# Minibinder variants against a Micrococcales DUF306 protein

An arginine projects from a strand of the target, a DUF306 domain-containing protein from Micrococcales, offering both a positive charge and a long aliphatic stem. The starting design, a 68-residue minibinder, lays its first helix across this arginine and pairs its third strand with a nearby stretch of target backbone.

Target sequence: MVTRGRPDPRPGVRAPWQDRRMDEVVGGTWRFTEVAGVPVGEGPERAHPALTFSGDGQVYGTGGVNRLRGTWSFDRGTGTLSFGPVAATKMAGTPEHTARERAVLDLLTHPVRAARDGDALVLTDGEGRVSRLLPAPAEDSV

Starting design: SEEELEELYRLQDEALAIALDSYLTGKPPKEYLSEGGPDFAVSIDGRRFEIYFQTKSGRWVRITFEII

Predicted starting complex, target first:
Amino acid sequence: MVTRGRPDPRPGVRAPWQDRRMDEVVGGTWRFTEVAGVPVGEGPERAHPALTFSGDGQVYGTGGVNRLRGTWSFDRGTGTLSFGPVAATKMAGTPEHTARERAVLDLLTHPVRAARDGDALVLTDGEGRVSRLLPAPAEDSV
Amino acid sequence: SEEELEELYRLQDEALAIALDSYLTGKPPKEYLSEGGPDFAVSIDGRRFEIYFQTKSGRWVRITFEII
């Protein structure tokens, strides 16, 4: 149904309710407030983990040390957010930032349950650990 | 230097897309280079990549990537 290449934007519009629900659950730009049960504290903005889920099926952002990009899909019937391969840069960070980024990357290697709690996006992994994200501006956040 | 940091981040994101495209298709990463993006790209072993670009100040930067 949906093409992976270059869909024609004009005839590619699905039912409005279907497109909006998909965008309102996962789509958009998000900052983590909690990763796998561990709150994200204060720190440099560039070290704050953040992800963008784009409508073309790509997810990109940072786990706090490295830039990352991969593919994603969301099954509304099961509430399951799944990820394909993830490419990442290979830089070292502080031990704390590296550990948090590892948790973000681990999150992207397994399917998770995704649901909204108010404005928050809540991801629950297979071990029941919860990650929380809040909406953020795509690139102009300080 | 703030402008160079922003350029570096943009080029990193474009390079990640090149690496991901190369991995997903199995084709060499040089096939995904575009105008305004990185200048040169090499696959080490299909999962690791080296991608090069020149900054506005004229320095060459090498970024390494891995599929996880």
């Amino acid at each position: 149904m949906v093409t992976r290449g270059r869909p024609d934007p004009r005839p590619g519009v699905r039912a409005p309710w279907q497109d909006r629900r998909m965008d309102e659950v996962v789509g958009g730009t998000w900052r983590f407030t909690e990763v796998a049960g561990v709150p994200v504290g204060e720190g440099p903005e560039r070290a704050h983990p953040a992800l963008t889920f784009s409508g073309d099926g790509q997810v990109y952002g940072t786990g706090g040390v490295n830039r990352l990009r991969g593919t994603w899909s969301f099954d509304r019937g099961t509430g399951t957010l799944s990820f394909g391969p993830v490419a990442a840069t290979k830089m070292a960070g502080t031990p704390e930032h590296t550990a948090r980024e590892r948790a973000v990357l681990d999150l992207l290697t397994h399917p998770v349950r995704a649901a909204r709690d108010g404005d928050a996006l809540v991801l629950t992994d297979g071990e029941g650990r919860v990650s929380r994200l809040l909406p953020a501006p795509a690139e102009d956040s300080v | 230097s703030e402008e160079e940091l922003e350029e570096l981040y943009r080029l990193q994101d474009e390079a990640l897309a090149i690496a991901l495209d190369s991995y997903l298709t199995g084709k060499p990463p040089k096939e995904y280079l575009s105008e305004g993006g990185p200048d040169f790209a090499v696959s080490i072993d299909g999962r690791r990549f080296e991608i090069y670009f020149q900054t506005k100040s004229g320095r060459w930067v090498r970024i390494t990537f891995e599929i996880i």

The arginine is target Arg67, and the paired stretch runs from target Val86 to Lys90. All structures and binding effects here come from computation, with none measured. Each round mutates the parent sequence, meaning the best binder design so far, and is judged against it.

Round 1. Tyr9Glu, in the first helix, leaves predicted binding unchanged. The tyrosine rests against target Arg46, and the glutamate forms a salt bridge with the same residue. The two ways of engaging this arginine appear to be worth about the same, and the parent sequence stays as it is.

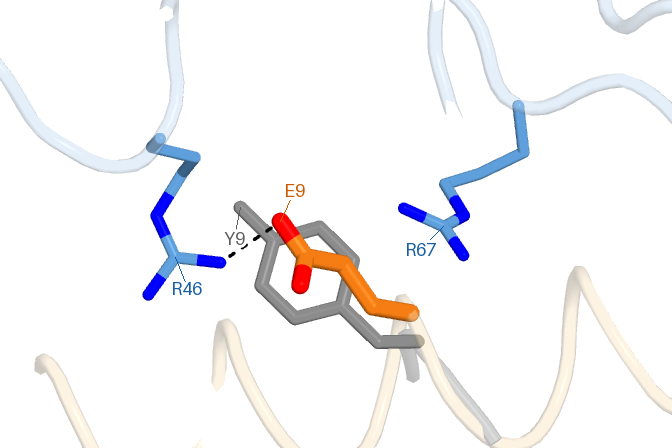
Tyr9Glu, with the old side chain in gray, the new one in orange, and target Arg46 and Arg67 in blue. Here and below, any dashes link polar atoms that lie close in one sampled model; some don't hold up in repeat predictions, and the text doesn't count them.

Round 2. Ile63Leu and Phe65Tyr, both in the third strand, are together predicted to be harmless. Binder position 63 loses a faint contact with target Thr89. The phenylalanine lies against target Ala88 and Thr89, whereas the tyrosine only grazes them and Lys90. Added contacts elsewhere, including binder Tyr9 with target Arg67, may compensate. Neither mutation is kept.

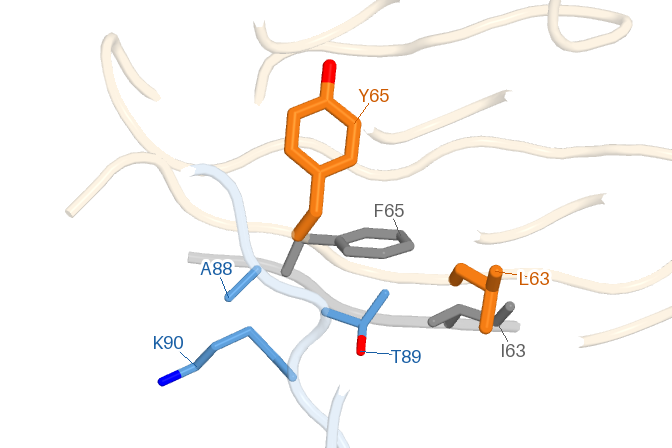
Ile63Leu and Phe65Tyr beside target Ala88, Thr89 and Lys90.

Round 3. With Leu16Tyr in the first helix and Glu66Ser in the third strand, predicted binding is greatly reduced. Binder Leu16 normally nestles among target Arg67, Leu68, Ala87 and Ala88, while binder Glu66 forms a salt bridge with target Lys90. The variant cannot be placed reliably on the target. Tyrosine may be too bulky for the leucine's seat, but the two effects cannot be separated, and both mutations are dropped.

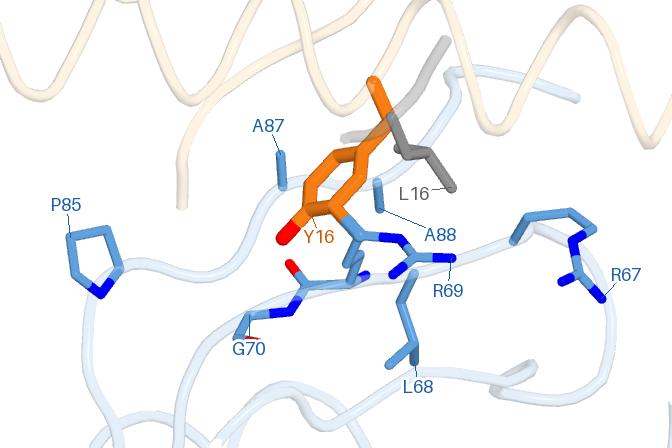
Leu16Tyr among target residues including Arg67, Leu68, Ala87 and Ala88.

Round 4. Leu20Asp is predicted to be very harmful. The leucine, one helical turn beyond binder Leu16, covers target Arg69, Gly70 and Pro85, and with aspartate no dependable binding arrangement emerges. Despite the nearby arginine, this patch seems to need nonpolar cover, which a short, charged side chain cannot supply. Leucine stays.

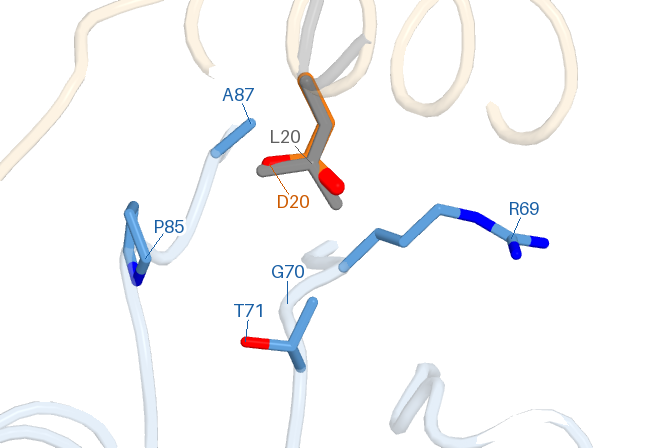
Leu20Asp laid onto the parent's pose, near target Arg69, Gly70 and Pro85.

Round 5. Leu24Tyr, further along the same helix, reduces predicted binding. Tyrosine keeps the leucine's contact with target Pro85 and adds packing and a hydrogen bond with target Thr71. However, the binder shifts, and its Leu20 leaves target Pro85 for Ala87. Accommodating the ring plausibly costs more than the new hydrogen bond returns, and the mutation is discarded.

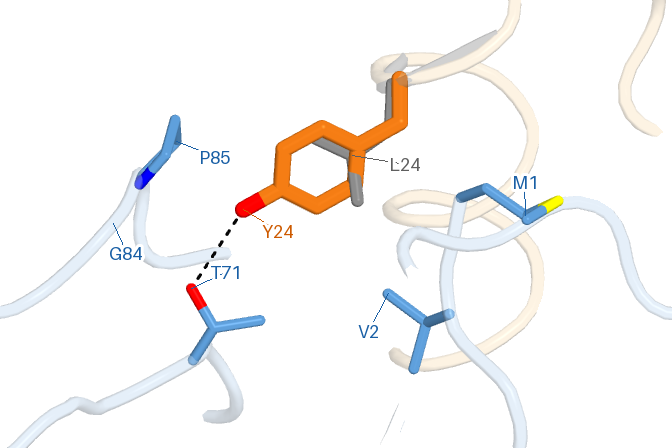
Leu24Tyr near target Thr71 and Pro85, with the old binder laid onto the new pose.

Round 6. Glu66Leu is predicted to be harmless. The salt bridge to target Lys90 disappears, but leucine still lies along that lysine, and the backbone hydrogen bond to target Ala88 survives. Binder Ile63 also settles against target Thr89. This suggests that charge is dispensable at this strand position when pairing and packing remain. With no gain, the parent sequence keeps its glutamate.

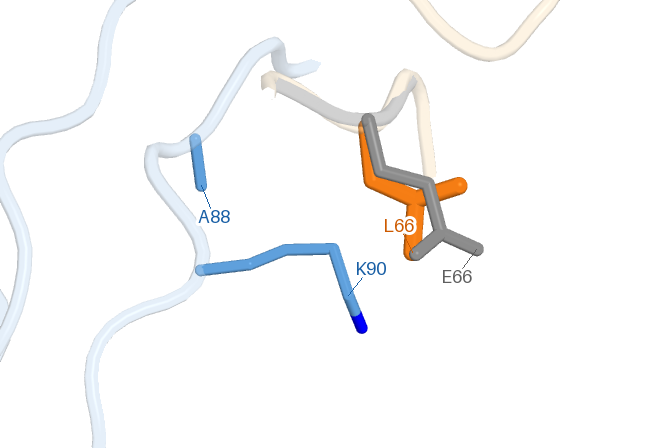
Glu66Leu alongside target Ala88 and Lys90.

Round 7. Leu20Pro sharply reduces predicted binding. In place of the leucine's fit against target Arg69, Gly70 and Pro85, there is no trustworthy model of the complex. Proline has less reach and lacks the amide hydrogen that a helix uses, so it probably both uncovers the patch and distorts the helix. It is not kept.

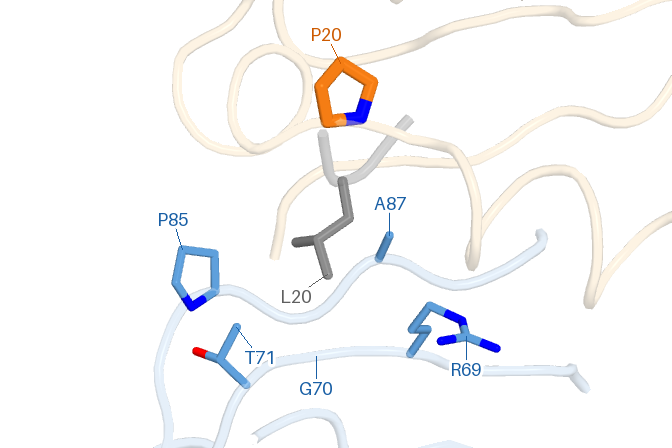
Leu20Pro superimposed on the parent's pose, with target Arg69, Gly70 and Pro85.

Round 8. The combination of Asp13Ser in the first helix and Glu66Asp in the third strand is predicted to be harmful. Serine gives up the salt bridge from binder Asp13 to target Arg67 and only brushes target Arg69. Binder Asp66 retains the glutamate's contacts, although binder Arg48 now sits near the like-charged target Lys90. The lost bridge is the likelier cause, though this round does not isolate it. Both mutations are dropped.

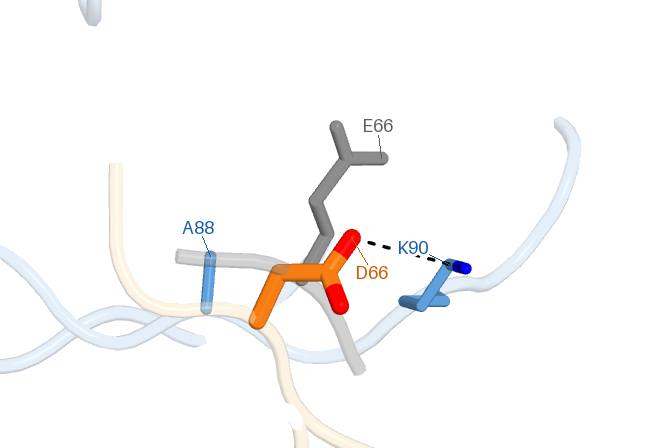
Glu66Asp next to target Ala88 and Lys90.

Round 9. After Gln12Ala, predicted binding is essentially the same. The glutamine reaches from the first helix to target Arg67 and Thr89, which alanine hardly meets, while binder Tyr9 picks up contact with that arginine. The glutamine's packing therefore seems either minor or easily replaced. The parent sequence is retained.

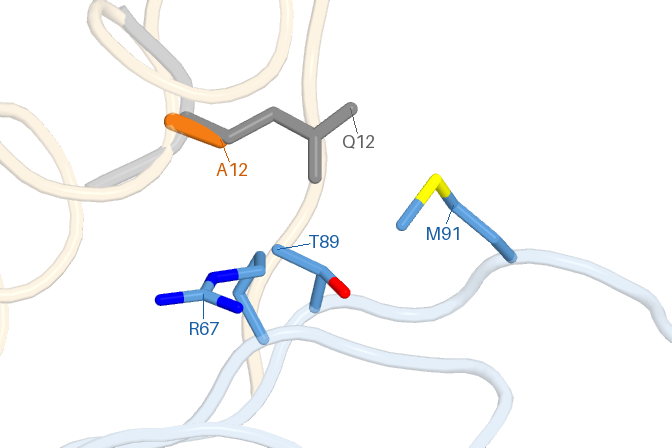
Gln12Ala facing target Arg67, Thr89 and Met91.

Round 10. Together, Gln12Met and Leu16Pro reduce predicted binding. The original residues both touch target Arg67 and between them cover Leu68 and Ala87 through Thr89, but the variant's placement is too uncertain to assign contacts. A proline within the helix is the natural suspect, although the methionine's share is unknown. Neither is carried forward.

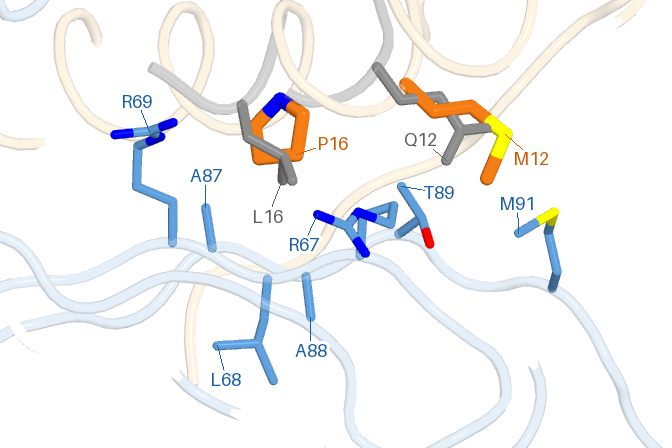
Gln12Met and Leu16Pro with target residues including Arg67, Ala87, Thr89 and Met91.

Round 11. Thr64Asn, in the third strand, is predicted to be helpful. Both residues make the same backbone hydrogen bond to target Lys90, and the only new contact is between neighboring binder Ile63 and target Thr89. The strand may sit a little differently, but the contacts do not clearly explain the gain. Asn64 enters the parent sequence.

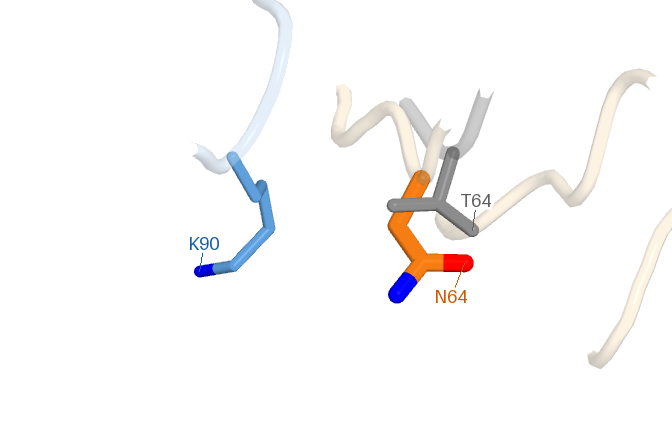
Thr64Asn beside target Lys90.

Round 12. With Gln12Leu and Phe65Val, predicted binding is improved. In the current parent, binder Gln12 contacts only target Arg67, whereas leucine spans Arg67, Thr89 and Met91. Valine largely gives up the phenylalanine's contact with target Thr89, while binder Leu16 extends to target Arg69 and Thr89, and binder Leu5 meets target Arg46. A more nonpolar helix face beside a smaller strand residue may let the helix fit more closely. Neither mutation can be credited alone, and both are carried forward.

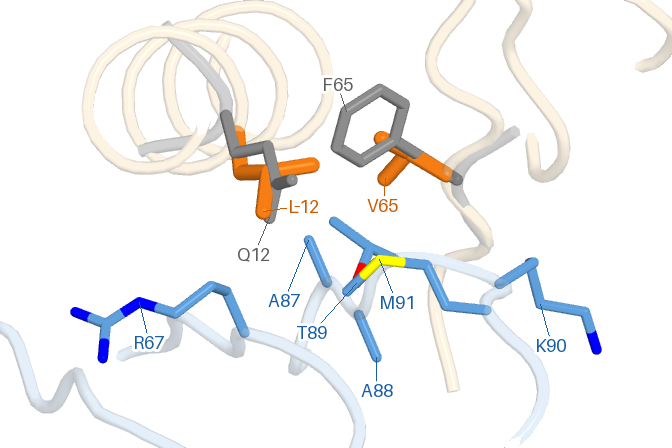
Gln12Leu and Phe65Val around target Arg67, Ala88, Thr89 and Met91.

Round 13. Asp13Gln is predicted to be severely harmful. A longer, neutral amide replaces the carboxylate that pairs with target Arg67, and the binder no longer has a well-defined position on the target. This single mutation supports the idea that the salt bridge helps to locate the helix. Aspartate stays.

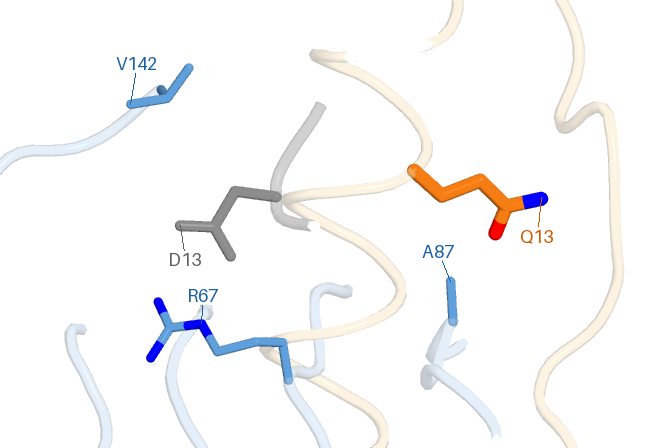
Asp13Gln laid onto the parent's pose, with target Arg67, Ala87 and Val142.

Round 14. Leu16His greatly reduces predicted binding. Histidine makes a hydrogen bond to the backbone of target Arg67 but loses the leucine's contacts with target Ala88 and Thr89. The binder shifts, so that its Leu5 and Tyr9 leave target Arg46 and its Leu12 leaves target Arg67, although its Asp13 gains a salt bridge to target Arg69. A flat, polar ring apparently fits this seat too poorly for new polar bonds to compensate, and it is rejected.

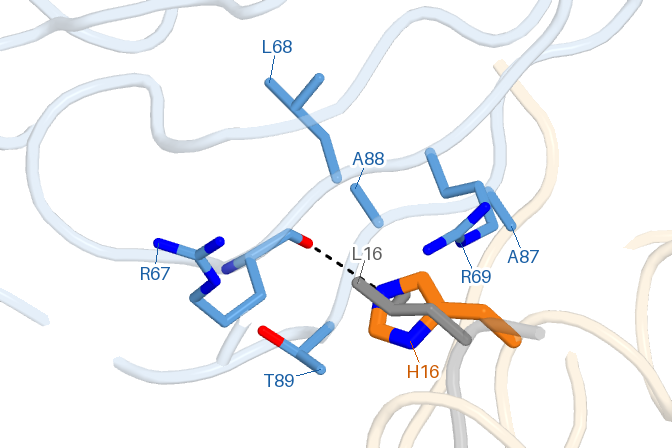
Leu16His between target Arg67 to Arg69 and Ala87 to Thr89.

Round 15. For Asp13Asn, predicted binding is much reduced. Asparagine is nearly the same size and shape as aspartate but cannot form the salt bridge to target Arg67, and no reliable complex results. Taken with the serine and glutamine variants, this points to negative charge as the property that matters. The parent sequence keeps Asp13.

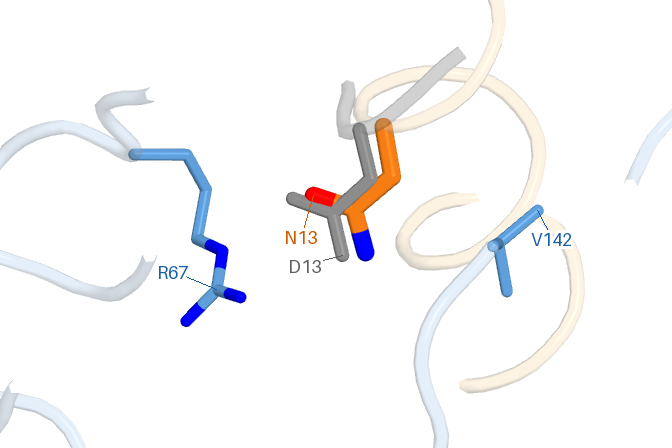
Asp13Asn overlaid on the parent's pose, near target Arg67 and Val142.

Round 16. Asp21Trp, in the first helix, is predicted to be highly harmful. The aspartate has no lasting contact with the target, yet the tryptophan variant cannot be positioned with any certainty. The contacts do not explain this, though a large ring could crowd the target or disturb the binder itself. The mutation is dropped.

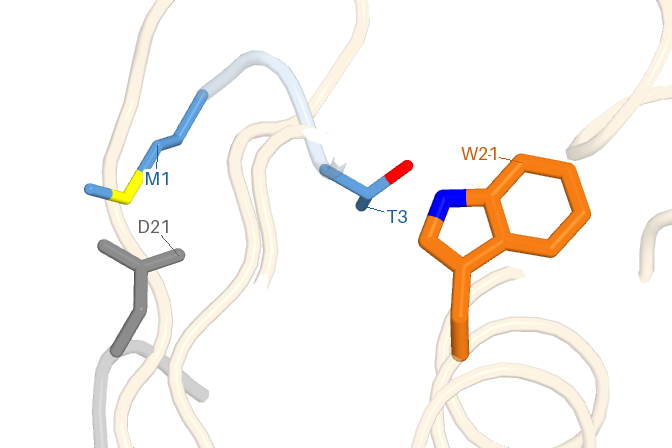
Asp21Trp placed on the parent's pose, with target Met1 and Thr3.

Round 17. Gly36His, in a binder loop, leaves predicted binding unchanged. The glycine only skims target Thr3, and the histidine makes no persistent contact. The position appears to lie outside the working interface, and glycine is retained.

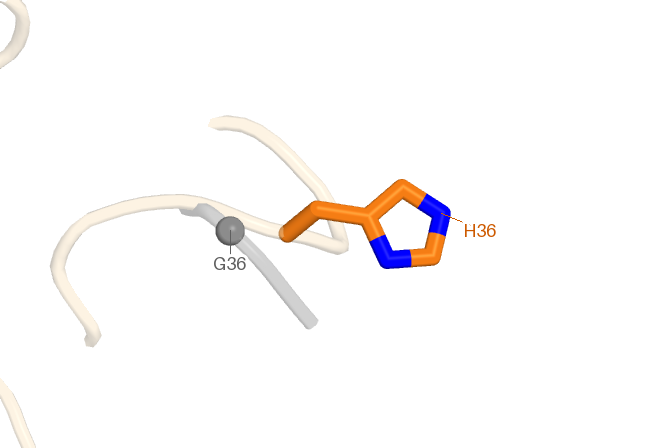
Gly36His, with no target residue close enough to be drawn.

Round 18. Tyr9Gln improves predicted binding. In this parent the tyrosine touches target Arg46 and Arg67, and glutamine keeps only the Arg67 contact. Further along the helix, binder Leu20 trades target Gly70 for Ala87. A slimmer side chain may let the helix settle differently, but the contacts alone do not account for the gain. Gln9 joins the parent sequence.

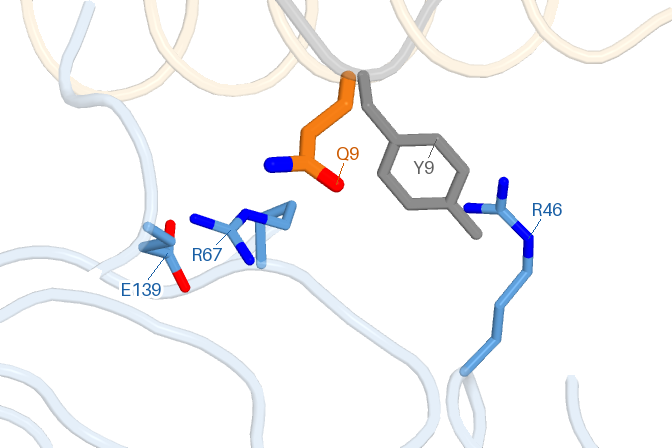
Tyr9Gln near target Arg46, Arg67 and Glu139.

Round 19. Leu5Glu, early in the first helix, and Ile68Val, at the binder's C terminus, are jointly predicted to be harmless. Glutamate has only glancing contact with target Arg46, where the leucine rests against it. Valine preserves the backbone hydrogen bond and packing with target Val86 and also meets target Leu105. A small loss and a small gain may cancel, and neither mutation is adopted.

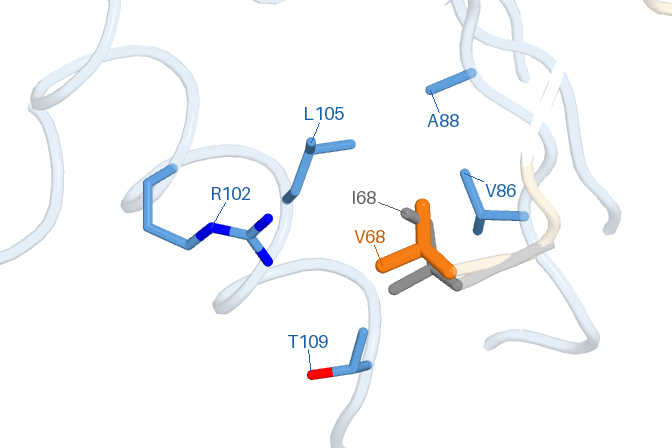
Ile68Val with target residues including Val86, Leu105 and Thr109.

The best design overall is the one from round 18, carrying Tyr9Gln, Gln12Leu, Thr64Asn and Phe65Val. Its predicted binding is greatly improved over the start, and its interface is modelled with confidence.

Final design: SEEELEELQRLLDEALAIALDSYLTGKPPKEYLSEGGPDFAVSIDGRRFEIYFQTKSGRWVRINVEII

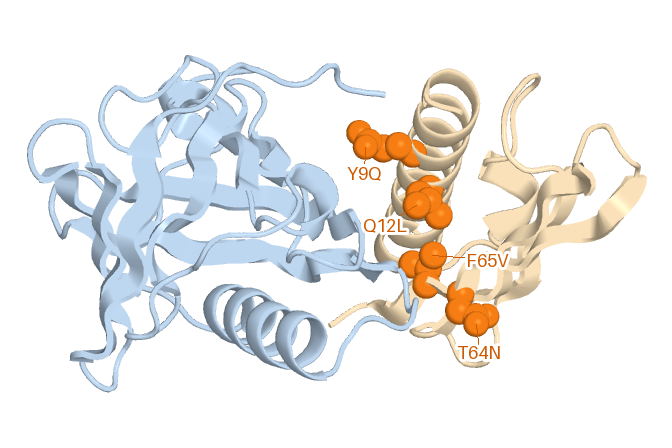
The whole final complex, with the target in pale blue, the binder in pale orange, and side chains that differ from the start as orange spheres.

Against this target, the predictions favor a helix with a leucine face and a well-placed negative charge. Binder Asp13 pairs with target Arg67, while binder Leu12, Leu16 and Leu20 cover the surface formed by target Arg67 to Arg69, Pro85 and Ala87 to Thr89. Binder Tyr23 and Leu24 also lean on that proline. At the other end of the helix, binder Glu2 and Leu5 engage target Arg46, and glutamine is preferred to tyrosine at binder position 9.

Beside the helix, the predictions favor a strand whose positions 64, 66 and 68 make backbone hydrogen bonds to target Lys90, Ala88 and Val86. Its side chains are more tolerant of change, with asparagine favored at binder position 64 and valine at 65 in combination with Leu12. The changes to avoid in the binder are neutral residues at 13, rings at 16, aspartate at 20, tryptophan at 21, tyrosine at 24 and proline within the helix. An added hydrogen bond is not expected to pay when it displaces the helix's nonpolar packing.